The target was a putative signal-transduction protein with CBS domains from Acidilobus.

Target sequence: MSSLSVWTSKVGDVARKNVVSATADATLAEAARLMYTKGTGSVVVVSPEGKVIGIFTERDLSRVVADRVSYDSKLGDLMTKDPVTIRDDEPITKAVELLSTRKIRHLPVVDREGKLVGIITARDIVDITERYLASTGFVSE

Starting minibinder: SLLKQARAARNRVIALQRELSAMGPGENMKDQRDIRIEIKVLKGLIRLLLSELYREWAENGEHPTEEEKAIIAAINELLAQ

This is the structural model for those sequences.
Amino acid sequence: MSSLSVWTSKVGDVARKNVVSATADATLAEAARLMYTKGTGSVVVVSPEGKVIGIFTERDLSRVVADRVSYDSKLGDLMTKDPVTIRDDEPITKAVELLSTRKIRHLPVVDREGKLVGIITARDIVDITERYLASTGFVSE
Amino acid sequence: SLLKQARAARNRVIALQRELSAMGPGENMKDQRDIRIEIKVLKGLIRLLLSELYREWAENGEHPTEEEKAIIAAINELLAQ
């Protein structure tokens, strides 16, 4: 009757592992280029040890353009610091909860030490939802 | 379309709510718990689908039609429960 197994799968099994990242010393220009060439809506900012310390998103890019921020400005000064993250061993239902209630679209995935191991996005959840609803017979075409 | 998906998810929630209402207090307690979990998950999914829909509309300079507004209103009624 209930088909909850996809929602209890671990985030680590679904998250994209080739996540785009940079250090806090990266410039706005470099971040924008990464987003463009890699086709991503965000750049995760990591410490030298690989721990998540920030995130810079398309929304942030819009803000810095509107504020006419210098292209040489550092991500450390522009990023959202200490972003919401999720552990790779947590269920996808937790990711849905965080994405929907925190009004964020990009959720870095970390291991037990806080090191970046992946990313899961609102778009990823939309794609999972489509497959789920098709399996229940509520999505036509 | 994202709106079609959100409407489908709403319809699933309604079907689950009807199933839950057909059960008596204490009847099939594991099933009732699983149904309530699924409803909660679906409501979260609907919020994400609408958020992505509004983003797409904003990016394309689009506005909802009157029909689309009515669908969204019905969805929001469900979410307000």

No experiment stands behind these structures or binding outcomes; all are computed predictions.

The first mutant, Ile37Val, shortened a side chain on the binder's second helix that rested against target Leu4. Predicted binding was essentially preserved, and the starting design was kept. Valine still reached Leu4, so the extra carbon of isoleucine probably added little.

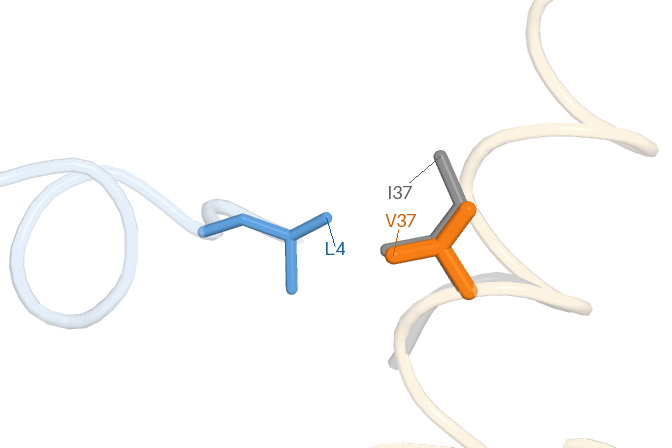
Ile37Val beside target Leu4, with the old side chain gray, the new one orange and the target blue. Dashes in these pictures mark polar contacts in a single prediction; the description keeps to bonds found in a majority of the models.

Leu45Phe enlarged a second-helix residue lying against target Trp7, Val96 and Thr129. This mutant was predicted to lose affinity and was dropped. It could not be placed reliably on the target, perhaps because the rigid ring needed more room than the site offered.

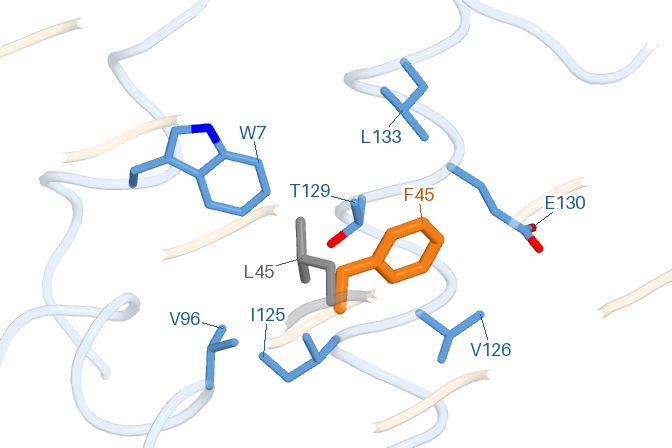
Leu45Phe among target residues including Trp7, Val96 and Thr129.

Glu19Arg changed a first-helix residue with no lasting target contact, and Asp34His a second-helix neighbour of target Leu4. The modelled association was about as strong as before, and neither change was kept. Arg19 found no steady partner either, while His34 simply took over the contact with Leu4.

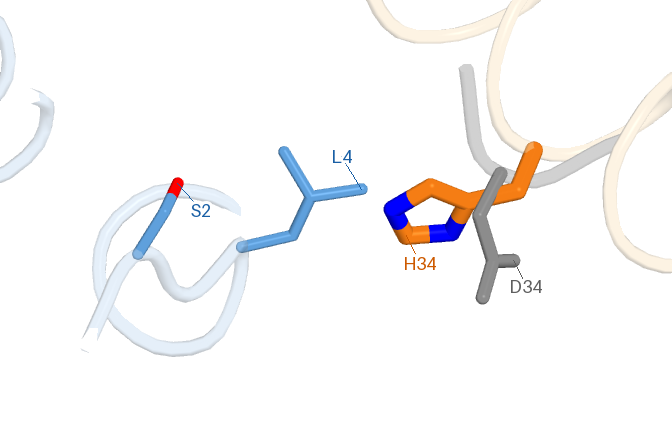
Asp34His with target Ser2 and Leu4.

Leu48Ile moved the branch point of a second-helix side chain touching target Leu99, Ser100 and Ile125. Predicted affinity improved greatly, making this the best design so far. Isoleucine kept those partners and added target Val96 and Ala122, while binder Gln5 gained a hydrogen bond to the backbone of target Val126. Since the two isomers are equal in size, the gain probably came from a closer match to this largely hydrophobic surface.

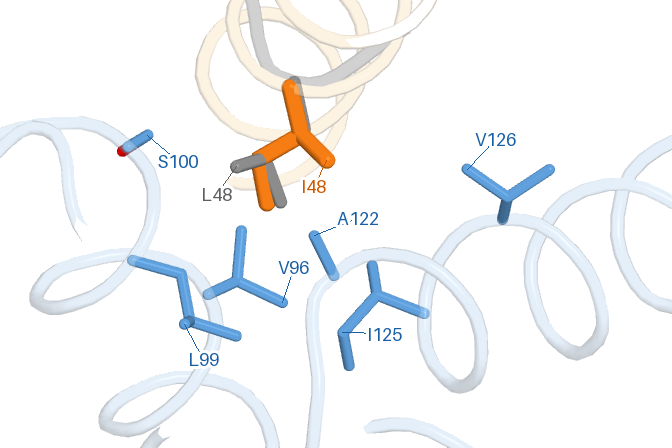
Leu48Ile among target Val96, Leu99, Ser100, Ala122, Ile125 and Val126.

Gln5Gly, Glu38Asp and Leu49Phe came together. On the first helix, Gln5 had lain along target Thr129 and Glu130 besides making its hydrogen bond; on the second, Glu38 had hydrogen-bonded to target Ser3 and Tyr132, and Leu49 had touched target Val126. The computed interaction was strongly disfavoured, and the mutant was discarded. Gly5 only grazed target Leu133, and the shorter Asp38 held Ser3 but lost Tyr132. These losses may have outweighed the wider reach of Phe49, though no change was isolated.

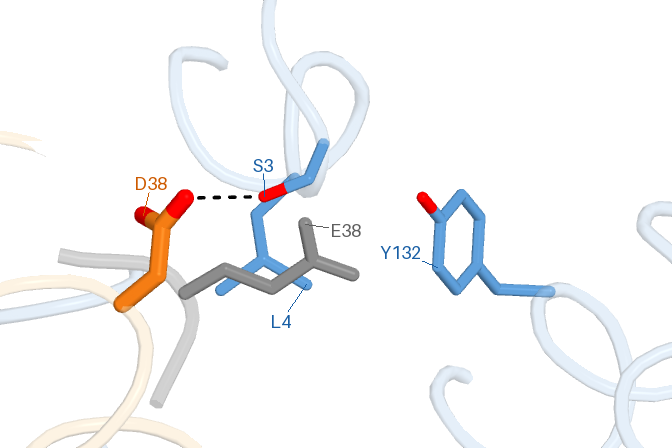
Glu38Asp with target Ser3, Leu4 and Tyr132.

Lys4Ser and Glu52Asp shortened a first-helix residue beside target Glu141 and a second-helix residue that touched target Ala122 and formed a salt bridge with target Arg105. Predicted affinity fell sharply, so both were left behind. Ser4 hydrogen-bonded to the Glu141 backbone and Asp52 kept the salt bridge, but the Ala122 contact went, as did links from binder Leu2 and Gln5 to target Val126. Preserving the charge pair was apparently not enough.

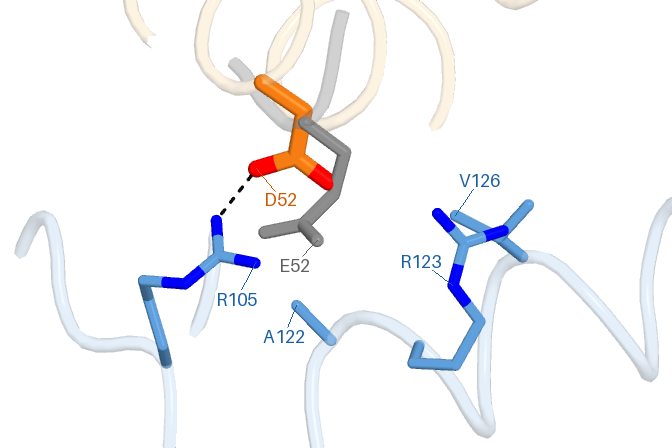
Glu52Asp near target Arg105, Ala122, Arg123 and Val126.

The next mutant combined Arg7Ser, Glu38Arg and Ile48Val. First-helix Arg7 had formed a salt bridge with target Glu141, Glu38 had linked target Ser3 and Tyr132, and Ile48 had covered the patch around target Leu99. Predicted binding was severely impaired, and the Leu48Ile design stayed ahead. No dependable complex emerged to show why, although removing a salt bridge, reversing a charge and trimming a hydrophobic contact could each have hurt.

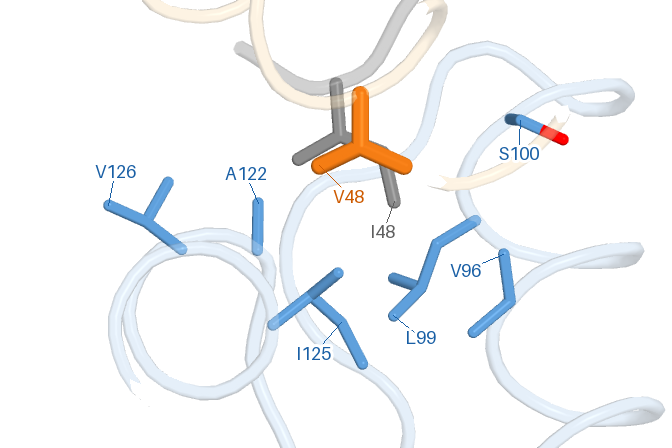
Ile48Val with target residues including Val96, Leu99 and Ile125.

Gln5Met, Ala9Leu and Ile37Phe added hydrophobic surface. Gln5 had bonded to the backbone of target Val126, first-helix Ala9 had just brushed target Leu133, and Ile37 had met target Leu4. This mutant was predicted to gain a great deal of affinity and became the best design so far. Met5 lay across target Thr129, Glu130 and Leu133, binder Leu9 and Ala8 also settled against Leu133, and Phe37 extended to target Thr93. Better burial of Leu133 is a plausible reason, but the credit belongs to the set.

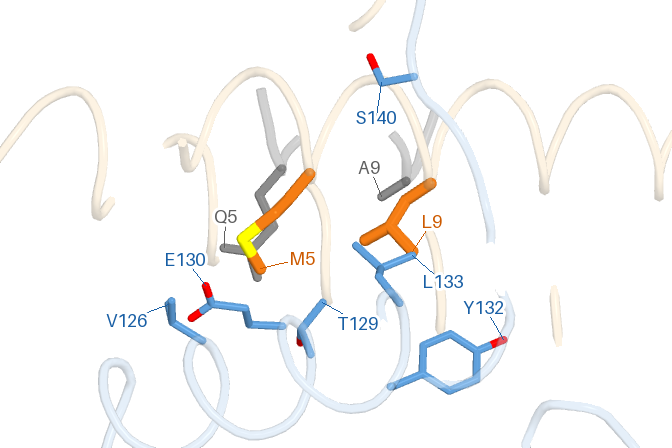
Gln5Met and Ala9Leu facing target residues including Thr129, Glu130 and Leu133.

Asn11Val replaced a first-helix residue that by then only skimmed target Glu141. The modelled association was far weaker than in the best design so far, so asparagine stayed. The mutant had no trustworthy bound arrangement, which so marginal a contact does not explain; valine's modest tendency to form helices may have contributed.

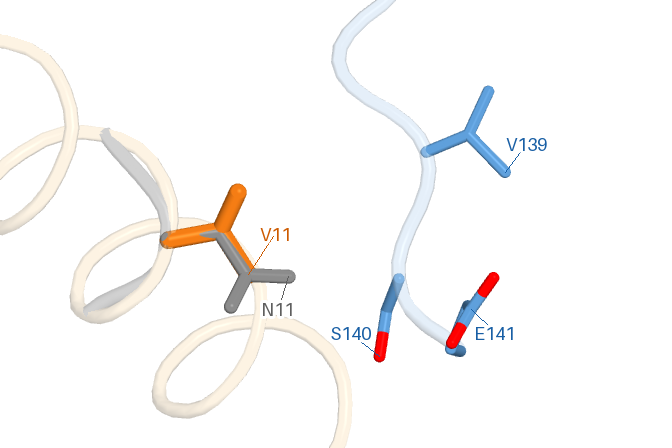
Asn11Val laid onto the earlier design's pose, near target Val139, Ser140 and Glu141.

Met5Leu put a branched side chain where methionine had spanned target Thr129, Glu130 and Leu133. Expected affinity was reduced, and methionine was retained. Leucine reached only Glu130, suggesting that length and flexibility mattered here beyond hydrophobicity alone.

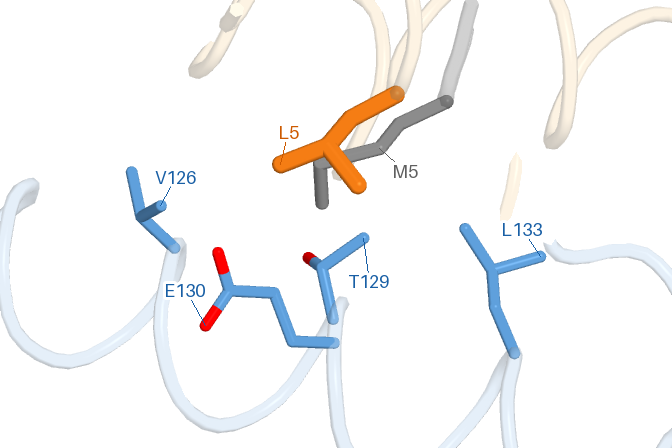
Met5Leu beside target Val126, Thr129, Glu130 and Leu133.

Arg12Gln, Phe37Trp and Ile48Leu followed. First-helix Arg12 had hydrogen-bonded to target Ser3 and touched target Phe138, Phe37 had met target Leu4 and Thr93, and Ile48 had occupied its hydrophobic patch. The interaction was predicted to be disfavoured, and none was adopted. Gln12 bonded to target Tyr132 and Trp37 added target Thr8, but Leu48 lost target Val96, Ser100 and Ala122. Given the earlier single change at 48, that reversal probably contributed.

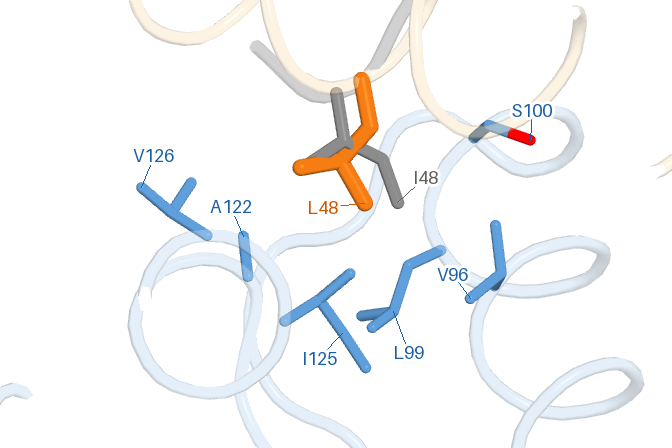
Ile48Leu among target residues including Val96, Ser100 and Ala122.

Phe37Ile and Leu45Ala reduced two second-helix side chains, the former against target Leu4 and Thr93, the latter against target Trp7 and Val96. Predicted binding improved, and this became the best design so far. Ile37 kept Leu4 and Ala45 made only glancing contacts, while binder Met5 gained target Val126 and binder Leu9 gained target Thr129. Less bulk at 45 may have let the first helix seat better, which would fit the Leu45Phe result, although the two changes were not separated.

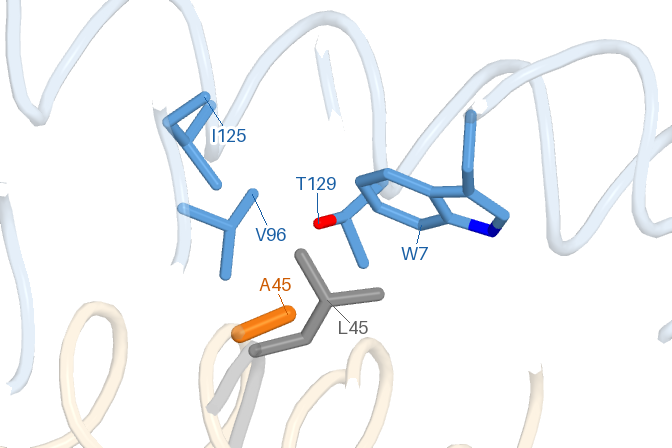
Leu45Ala with target Trp7, Val96, Ile125 and Thr129.

Arg12Met and Glu38Leu put hydrophobic side chains at two positions that by then both hydrogen-bonded to target Ser3 and Tyr132. The mutant was expected to keep roughly the same affinity and was not carried forward. Met12 lay against target Tyr132, Thr136 and Phe138, and Leu38 against target Leu4, so nonpolar contact may have offset the lost hydrogen bonds.

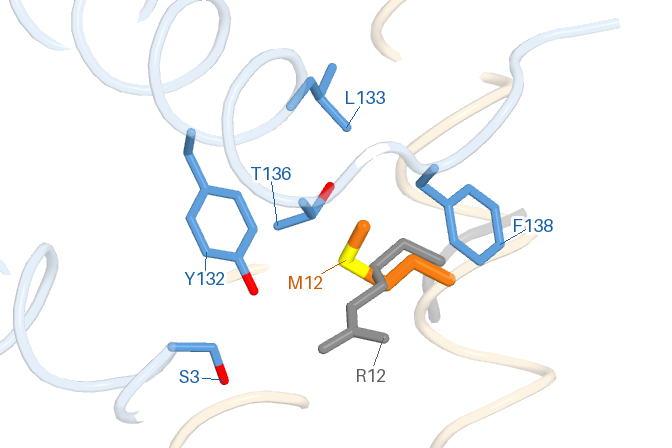
Arg12Met near target Ser3, Tyr132, Leu133, Thr136 and Phe138.

Leu2Gly, Met5Ile and Leu49Ser altered residues that converged on target Val126 from both helices. The computed association was weaker, and the mutant was set aside. Gly2 had no stable partner, Ile5 touched only target Glu130, and Ser49 scarcely reached the target. Stripping hydrophobic cover from Val126 was a likely cause, even though binder Glu52 now contacted it.

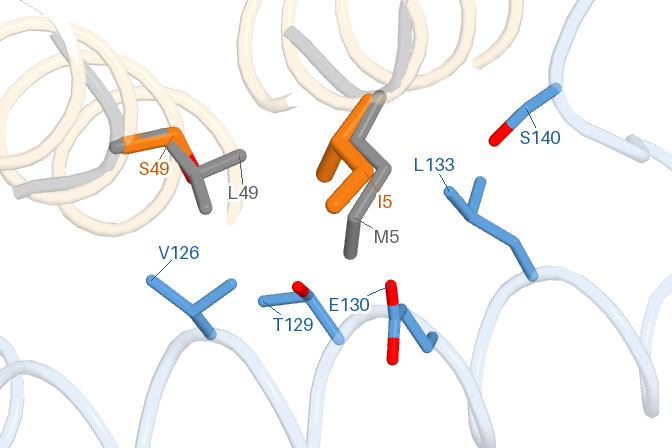
Met5Ile and Leu49Ser with target residues including Val126, Thr129 and Glu130.

Leu9Phe and Arg55Tyr introduced aromatic rings. Leu9 had nestled against target Thr129, Tyr132 and Leu133, while second-helix Arg55 had sat against the similarly charged target Arg105. Predicted affinity fell steeply, and neither was kept. Phe9 lost Tyr132, and binder Lys4, Met5 and Arg12 also gave up interactions, whereas Tyr55 stayed against Arg105. The ring at 9 may have unsettled the first helix, but Tyr55 cannot be ruled out.

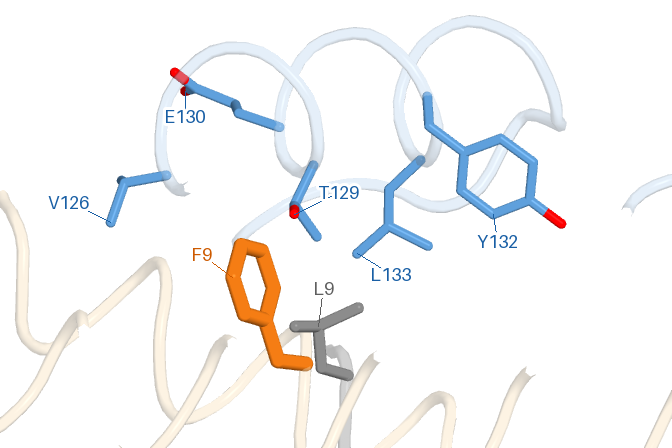
Leu9Phe beside target residues including Thr129, Tyr132 and Leu133.

Lys4Arg, Leu42Ile and Tyr54Arg were made together. Lys4 had hydrogen-bonded to the backbone of target Glu141; on the second helix, Leu42 had touched target Trp7 and Tyr132, and Tyr54 had lacked a steady partner. Predicted binding was largely unaffected, leaving the best design so far in place. Arg4 kept the backbone bond and added target Ser140, Ile42 lost Trp7, and Arg54 remained unengaged, so small effects may have cancelled.

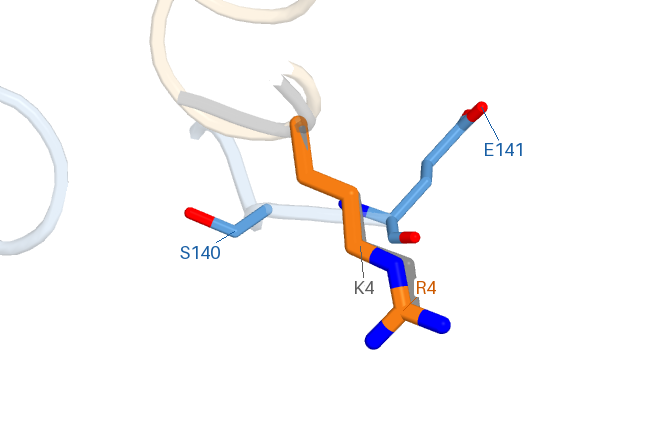
Lys4Arg with target Ser140 and Glu141.

The best design overall carried Gln5Met, Ala9Leu, Leu45Ala and Leu48Ile. It was predicted to bind far better than the start, through a confidently modelled interface.

Its sequence: SLLKMARALRNRVIALQRELSAMGPGENMKDQRDIRIEIKVLKGAIRILLSELYREWAENGEHPTEEEKAIIAAINELLAQ

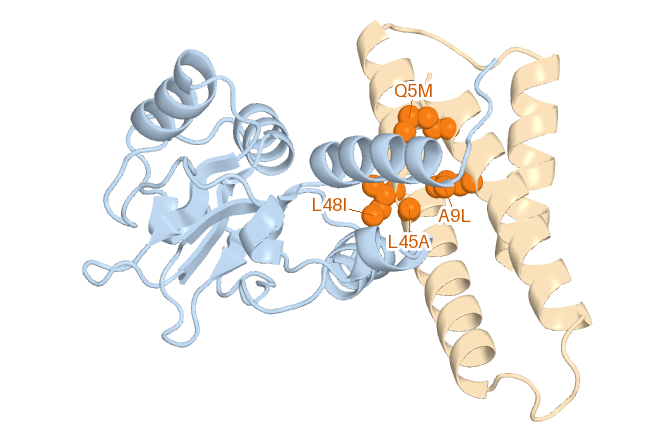
The whole final complex, with the target pale blue, the binder pale orange and the side chains that differ from the start as orange spheres.

The predictions favour a binder whose two helices bring closely fitted, mostly aliphatic side chains to this target. The clearest preferences are isoleucine at binder position 48, against target Val96, Leu99, Ala122 and Ile125, and a long, flexible methionine at 5, stretching from target Val126 to Leu133. Combined changes also support leucine at 9, against target Tyr132 and Leu133, a small alanine at 45, and leucines at 2 and 49 covering target Val126.

Around that core, the predictions favour keeping binder Glu52, which reaches both target Arg105 and Ala122. A modest hydrophobic residue at 37 suffices for target Leu4, and binder positions 12 and 38 can be either a hydrogen-bonding or a hydrophobic pair. The predictions argue directly against phenylalanine at 45, valine at 11 and leucine at 5 or 48, and less certainly against a ring at 9, aspartate or arginine at 38, and shortened side chains around target Val126.